# Fitting a nanobody to a strand edge and a helical face

An exposed β-strand offers a binder backbone hydrogen bonds, but those say little about which side chains belong there. At this site, on a PqqD family peptide modification chaperone from Actinomycetota, the strand lay beside helices where small hydrophobic residues mixed with acidic ones. A nanobody had to fit the nonpolar patches while accommodating the charges around them.

Nothing here rests on a binding measurement: all structures and effects were predicted.

Target sequence: MTISADTVVGRADVVWRRTFDRVLVRVPGEGVVVELAGTAVALWDRVEQPCRFDDLCAELAGRHGADLGTVTADVAAAVGELTAGGVLDGG

Starting nanobody: QVQLQESGGGLVQPGGSLRLSCAASGTDSGDYKMGWYRQAPGKERELVASIVGPIMRFYAESVEGRFTISRDNVKNTLYLQMNSLKPEDTAMYYCRDYVYGSWGQGTQVTVSS

The two are predicted to dock like this:
């Protein structure tokens, strides 16, 4: 899955709470709760304000000392799934 | 192509626990997205929980807080830990691999006093 570098990623209108090391997101009308862990929590935190996809990837790669190419692929997959699940808005 | 084999179902009293297992074999599954579904008689098959990569898990609201999905990538096995079971959890439980669209044969869970 490919997402344009300038795609703006943000939070959808959801109910959420943070636990010890997780974020739980309830998507209204879907009957589903999503549990975010690890770098997905960092991603969730970063998109408290809408953020360009390329900036999101660069920040997460820098924060975790990880290869940007690998992080970009992982973030693209996560954004794709979370957007399909109604947790995030893209674009 | 992947083949899925569920186990761990059975009869349990309300408030009890069960752990379901789903062994995956055949080709290398993507390990990307797998899940548990259930179907009670006369009802449509519904999502119970799914796991997507190492960092995201999805749960039906009706099971959140009671059920935990997990995966052992070394054993190629998907688990569903079911606690605080209720009669409404009675159903045939199926494992699914979303990469190949494969389903297992199902394992019956019956919660009855």
């Amino acid at each position: 899955m490919t997402i344009s570098a300038d795609t703006v990623v943000g939070r959808a209108d959801v109910v959420w709470r943070r636990t010890f090391d997780r974020v739980l997101v309830r998507v209204p009308g879907e009957g589903v709760v999503v549990e975010l862990a690890g770098t997905a929590v960092a991603l969730w935190d970063r998109v408290e304000q809408p953020c360009r996809f390329d900036d999101l990837c660069a920040e997460l790669a820098g924060r975790h000392g990880a290869d940007l190419g690998t992080v970009t692929a992982d973030v693209a997959a996560a954004v794709g799934e979370l957007t399909a699940g109604g947790v995030l808005d893209g674009g | 192509q992947v083949q899925l084999q569920e186990s761990g179902g059975g009869l349990v009293q309300p408030g009890g626990s069960l752990r379901l297992s789903c062994a995956a074999s055949g080709t290398d599954s993507g390990d990307y997205k797998m899940g548990w579904y259930r179907q009670a008689p006369g009802k449509e098959r519904e999502l119970v929980a799914s796991i997507v990569g190492p960092i995201m898990r999805f749960y039906a609201e009706s099971v959140e807080g009671r059920f935990t999905i997990s995966r052992d990538n070394v054993k190629n096995t998907l688990y569903l830990q079911m606690n605080s079971l209720k009669p409404e959890d009675t159903a045939m439980y199926y494992c699914r691999d979303y990469v190949y669209g494969s389903w297992g044969q199902g394992t019956q869970v019956t919660v009855s006093s």

Numbering runs sequentially along each chain, without an antibody numbering scheme. At the start, the binder's CDR2 loop lay along the target strand, with Ile55, Arg57 and Tyr59 making backbone hydrogen bonds to target Ala37, Glu35 and Val33. Binder Glu61 extended the pairing to target Gly31 and formed a salt bridge with target Arg26. Each trial modified the running best and was compared with it.

## Trial 1: M56Y

Binder Met56 rested against Ala78, Glu81 and Leu82 on a target helix. With tyrosine in its place, the nanobody was predicted to bind far worse. No reliable binding arrangement emerged, so new contacts could not be read. A rigid aromatic ring may have been too broad for a space that suited flexible methionine.

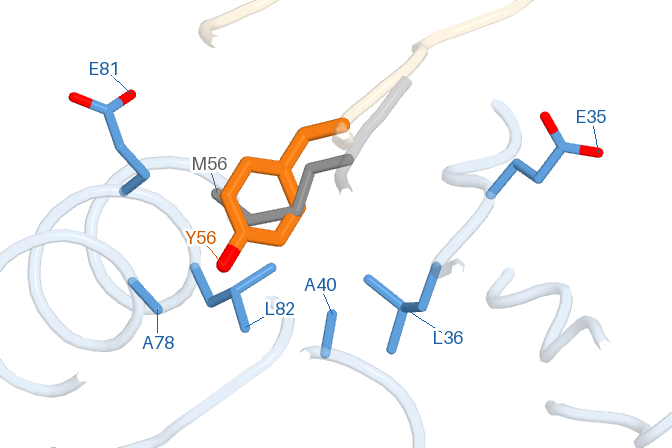
M56Y near target Leu36, Ala78, Glu81 and Leu82, with the old side chain in gray, the new one in orange and target residues in blue. Dashes in these pictures mark polar contacts in a single prediction; the text follows the consensus of the predictions, so the two can differ.

## Trial 2: Y32N+I55S+F58M+Y59K

Binder Tyr32 touched target Glu81, Ile55 covered target Ala37 and Ala40, Phe58 lay on target Val32 and Val34, and Tyr59 paired with target Val33. The predicted effect of replacing all four was negative.

Met58 still met both valines, and Lys59 kept its backbone bond while adding a salt bridge to target Glu35. However, Asn32 made no lasting contact, and Ser55 retained only its backbone bond. Lost packing may have outweighed the new charge pair, though no single substitution could be blamed.

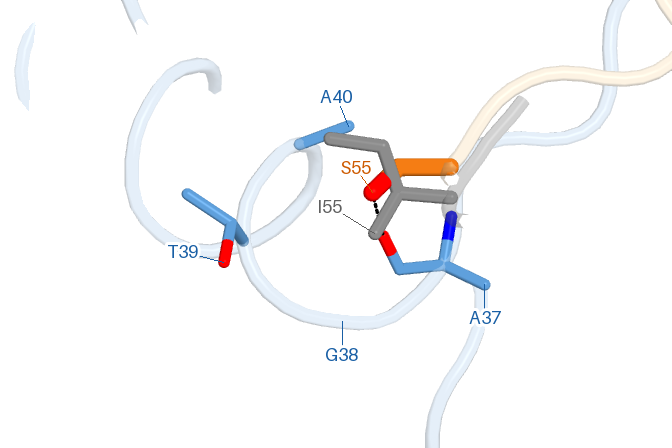
I55S beside target Ala37, Gly38, Thr39 and Ala40.

## Trial 3: I55M+R57P

Binder Ile55 paired with target Ala37, while Arg57 held target Glu35 through both a backbone bond and a salt bridge. This variant came out far behind in the prediction, with no trustworthy placement on the target. Proline lacks an amide hydrogen and restricts the backbone, so it plausibly disrupted strand pairing. The methionine's share was unknown.

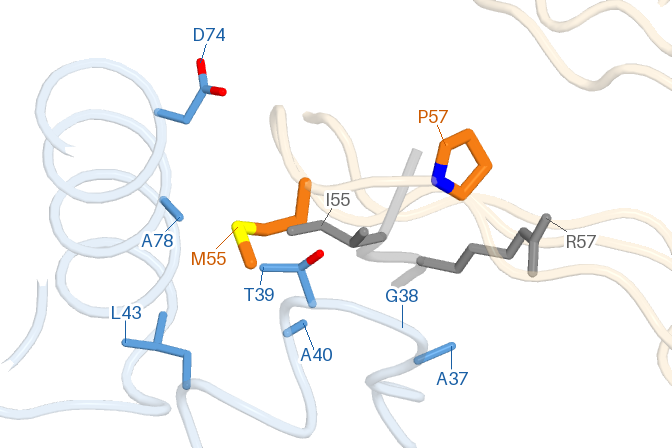
I55M+R57P, with target Ala37, Ala40, Leu43, Asp74 and Ala78 among the residues drawn.

## Trial 4: K33R

Lys33, in the binder's CDR1, formed a salt bridge with target Glu81. Arginine was predicted to destabilize the complex. It kept the bridge and packed against Glu81, but binder Val52 lost its contact with that residue, while Met56 gained one with target Leu36. The larger guanidinium group may have disturbed nearby packing despite preserving the charge.

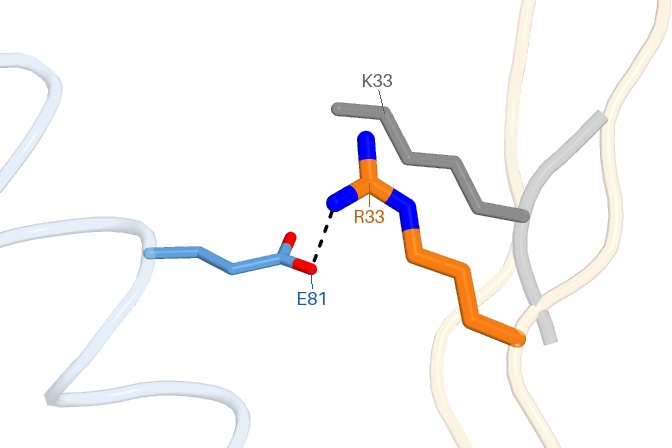
K33R next to target Glu81.

## Trial 5: M56H+Y59F

Binder Met56 sat against the target helix, and Tyr59 bonded to target Val33 through its backbone. After both were replaced, predicted binding was far worse, and the complex could not be modelled with confidence. Phenylalanine can make the same backbone bond, so suspicion fell on histidine, another ring at position 56, although it was not tested alone.

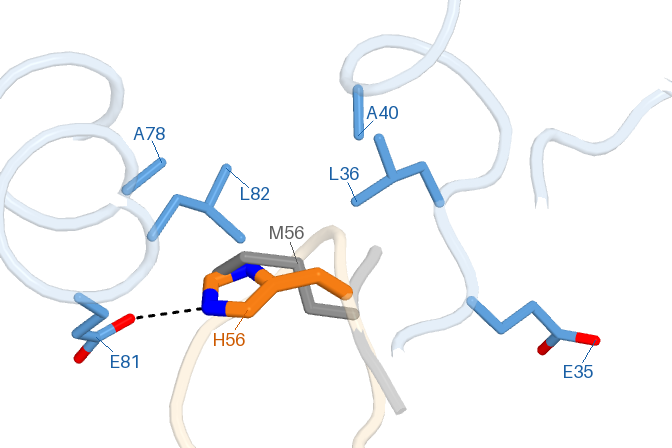
M56H among target Glu35, Leu36, Ala40, Ala78, Glu81 and Leu82.

## Trial 6: Y32L+I55R+M56V+Y59E

These substitutions replaced binder Tyr32 at target Glu81, Ile55 at the two alanines, Met56 at the helix and Tyr59 at target Val33. Their predicted effect was strongly negative, and the nanobody's position was uncertain. Arginine brought charge to a nonpolar patch, valine shortened a packing side chain, and glutamate could have repelled target Glu35. Any of these might have contributed.

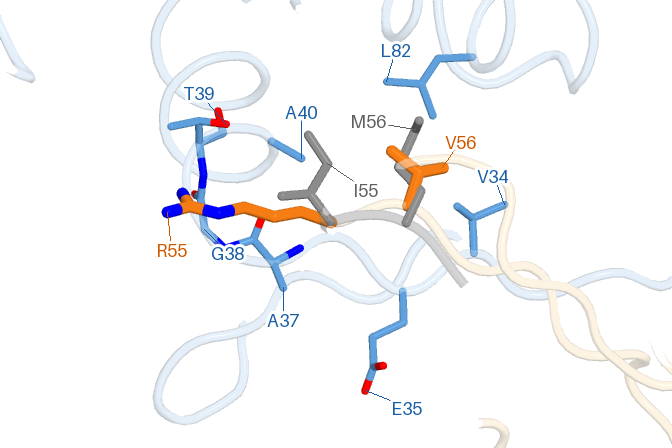
M56V+I55R laid onto the earlier design's pose, near target Val34, Glu35, Ala37, Ala40 and Leu82.

## Trial 7: F58T

Binder Phe58 lay across Val32 and Val34 of the target strand. With threonine there, the nanobody was predicted to bind far better, and it became the running best.

Thr58 touched the same valines. Nearby, binder Met56 gained target Leu36, and Ile55 lost target Ala40. Threonine is β-branched and favors strand conformations, and its smaller size may have let the two strands settle together more comfortably.

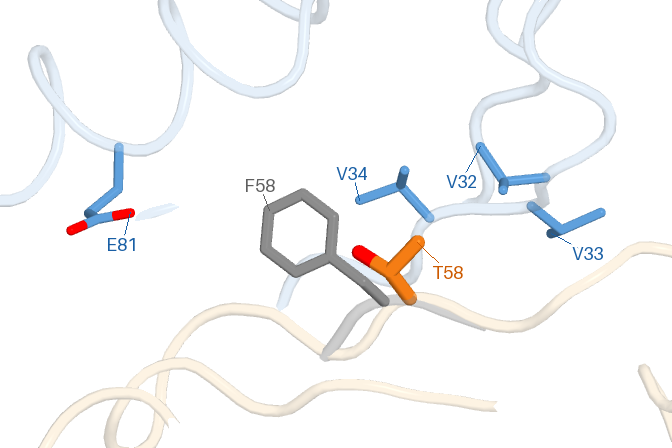
F58T with target Val32, Val33, Val34 and Glu81.

## Trial 8: M56I+R57M

Binder Met56 now touched target Val34, Leu36 and Glu81. Arg57 formed its salt bridge with target Glu35 but also lay close to the positive target Arg22. The pair of substitutions came out ahead in the prediction and joined Thr58 in the running best.

Ile56 contacted target Leu36, Ala78, Glu81 and Leu82, while binder Ile55 shifted from target Ala78 onto Ala37 and Ala40. Met57 kept the backbone bond and packed against Glu35, shedding both the salt bridge and the like-charge neighbor. A strand-favoring isoleucine may have fitted the hydrophobic space better, but this trial could not divide the credit.

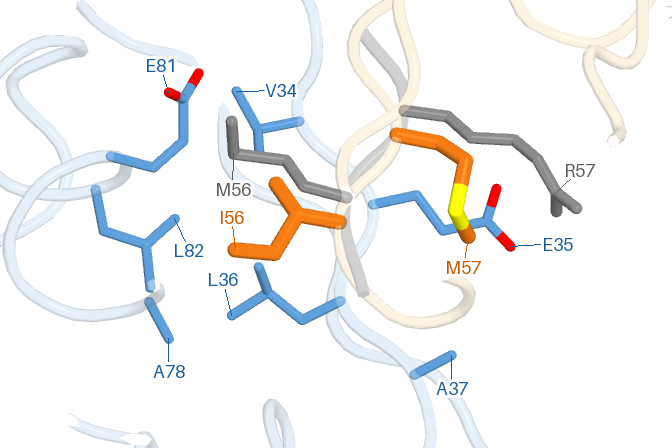
M56I+R57M near target Glu35, Leu36, Ala78, Glu81 and Leu82.

## Trial 9: V52L

Binder Val52 leaned on target Glu81. Leucine left predicted binding about the same and was not kept. It made the same contact, so the extra carbon apparently found nothing more to cover.

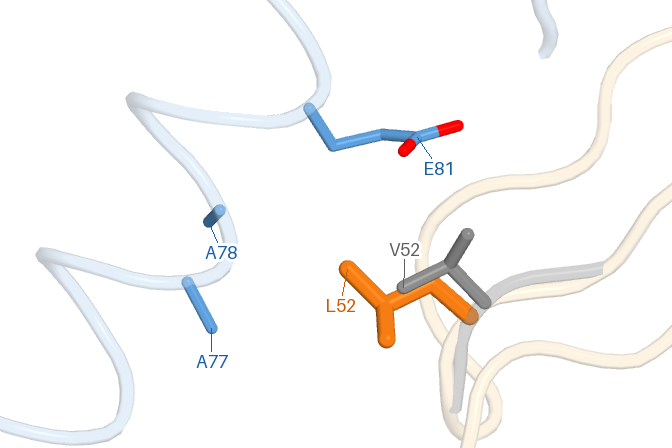
V52L beside target Ala77, Ala78 and Glu81.

## Trial 10: G53L

Binder Gly53 had no consistent contact with the target. The predicted effect of leucine was roughly neutral, and the running best stood. Leu53 reached target Asp74, but binder Ile56 lost its contact with target Glu81, possibly trading one modest interaction for another.

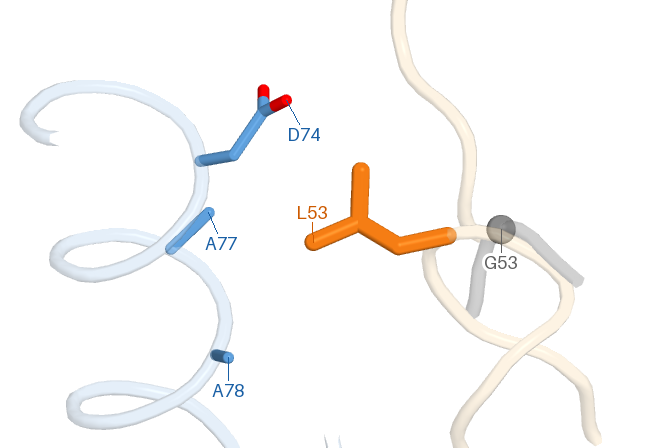
G53L near target Asp74, Ala77 and Ala78.

## Trial 11: G53L+Y100R

Neither binder Gly53 nor Tyr100, in CDR3, steadily touched the target. This variant came out about level in the prediction and was set aside. Leu53 again met target Asp74, and binder Ile56 again lost target Glu81. Arg100 found no partner, consistent with its adding little.

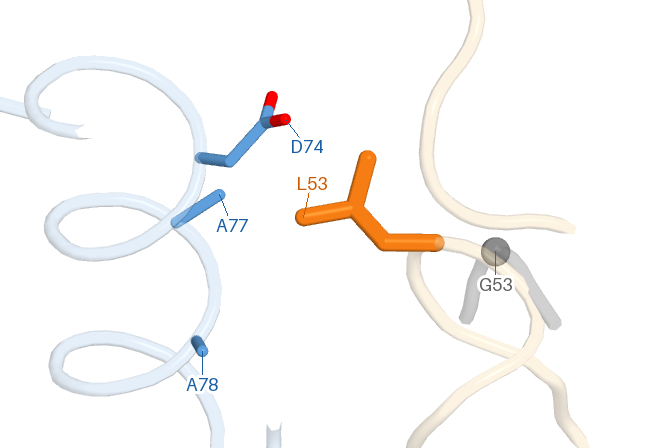
G53L from the double substitution, with target Asp74, Ala77 and Ala78.

## Trial 12: K33R+M57K

Binder Lys33 packed against and formed a salt bridge with target Glu81, while Met57 paired with and rested on target Glu35. Together, the substitutions were predicted to weaken binding.

Both new residues kept those contacts, but Lys57 gained no salt bridge, and binder Ile56 lost Glu81. Arginine at 33 had already been unfavorable alone, making it the likelier cause, though lysine was not cleared.

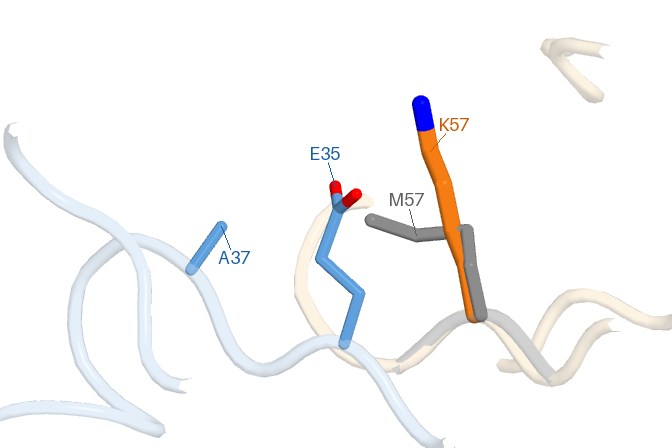
M57K beside target Glu35 and Ala37.

## Trial 13: G30L+G53L+P54S+Y100R

Binder Gly30, Gly53 and Tyr100 had no stable target contacts, and Pro54 only grazed target Ala37. The four substitutions were predicted to stabilize the complex, and all were carried forward.

Leu53 met target Asp74, this time without binder Ile56 losing target Glu81. Ser54 still only brushed Ala37, and Leu30 and Arg100 made no steady contact. Because G53L+Y100R had been neutral, the gain seemed to require G30L, P54S or both. Altered loop flexibility was a possible cause, but the contacts did not settle it.

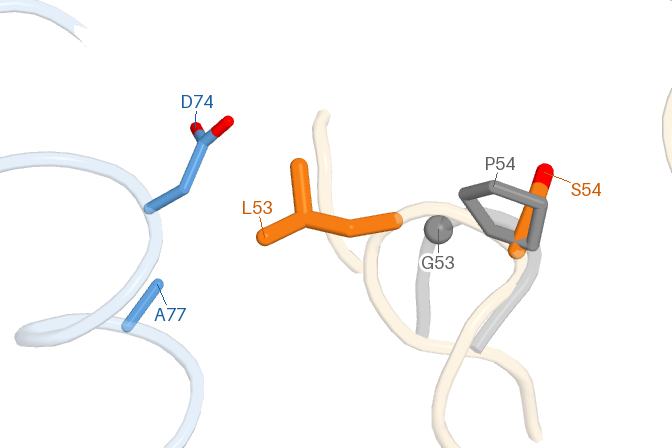
G53L+P54S with target Asp74 and Ala77.

## Trial 14: M57R

Binder Met57 lay against target Glu35. Restoring arginine was predicted to change binding little, so methionine stayed. Arg57 kept the backbone bond and approached target Arg22 without recovering the salt bridge. This tolerance suggested that the backbone mattered most here, and that Ile56 may have supplied the gain in trial 8.

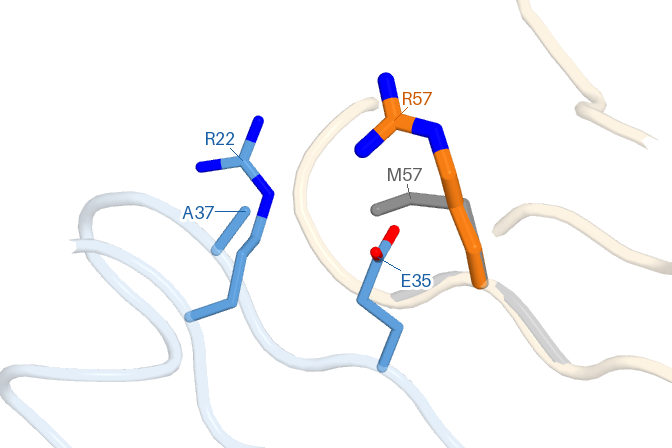
M57R near target Arg22, Glu35 and Ala37.

## Trial 15: D28S+Y32P

Binder Asp28 had no regular target contact, while Tyr32 now rested on target Ala77. The predicted effect was negligible, and neither substitution was kept. Neither Ser28 nor Pro32 held on to the target, suggesting that the tyrosine's contact was dispensable.

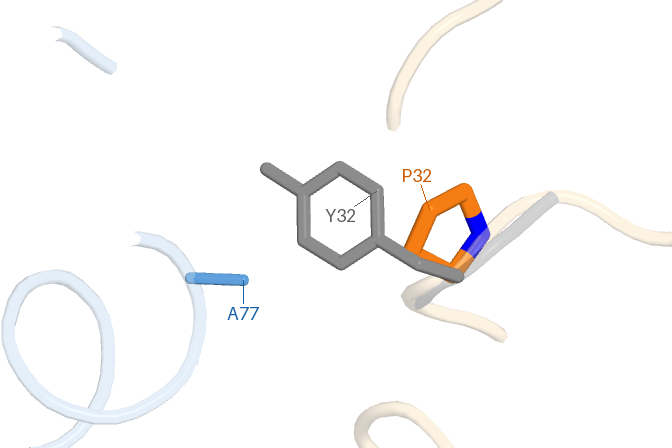
Y32P near target Ala77.

## Trial 16: K33F

Binder Lys33 still formed its salt bridge with target Glu81. Phenylalanine came out about even in the prediction, so lysine remained. Phe33 packed on Glu81 without a charge pair, and binder Ile56 lost that contact. Since arginine had kept the bridge and fared worse, fit probably mattered more than charge.

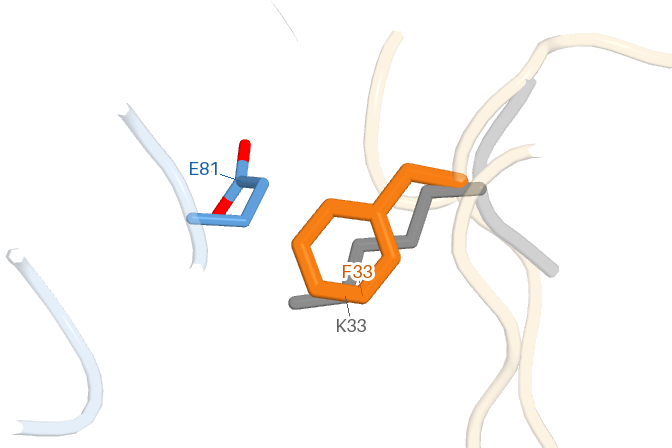
K33F against target Glu81.

## The resulting design

The overall best came from trial 13 and carried G30L+G53L+P54S+M56I+R57M+F58T+Y100R. It was predicted to bind far better than the starting nanobody, with a confidently modelled interface.

Final sequence: QVQLQESGGGLVQPGGSLRLSCAASGTDSLDYKMGWYRQAPGKERELVASIVLSIIMTYAESVEGRFTISRDNVKNTLYLQMNSLKPEDTAMYYCRDYVRGSWGQGTQVTVSS

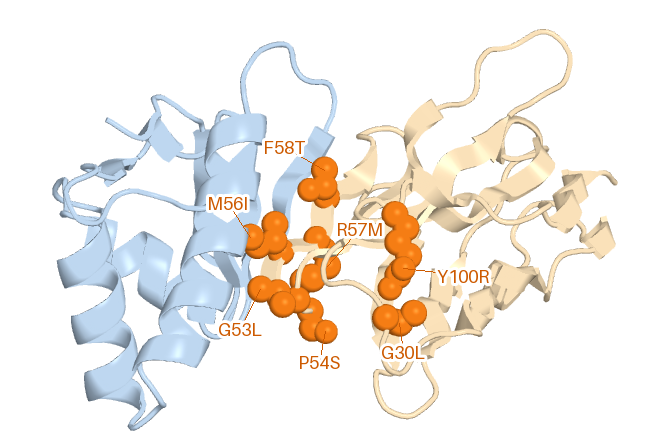
The whole final complex, with the target in pale blue, the binder in pale orange and side chains that differ from the start as orange spheres.

## What this target wants from a binder

The predictions favored an unbroken backbone pairing from binder positions 55, 57, 59 and 61 to target Ala37, Glu35, Val33 and Gly31. Along it, they favored compact, β-branched side chains: threonine at 58 over target Val32 and Val34, the clearest single gain, and isoleucine at 56 against target Leu36, Ala78, Glu81 and Leu82. Isoleucine at 55 covered target Ala37 and Ala40, and every combination replacing it fared worse.

Binder Glu61 and Glu64 formed salt bridges with target Arg26 in the final model but were never varied. Elsewhere, charge pairs appeared optional: position 57 accepted methionine or arginine, and 33 accepted lysine or phenylalanine. Leucine at 53 reached target Asp74 but helped only in combination, if at all.

The predictions disfavored tyrosine at 56, phenylalanine at 58 and arginine at 33. Histidine or valine at 56 and proline at 57 also looked risky, although each was tried only alongside other substitutions.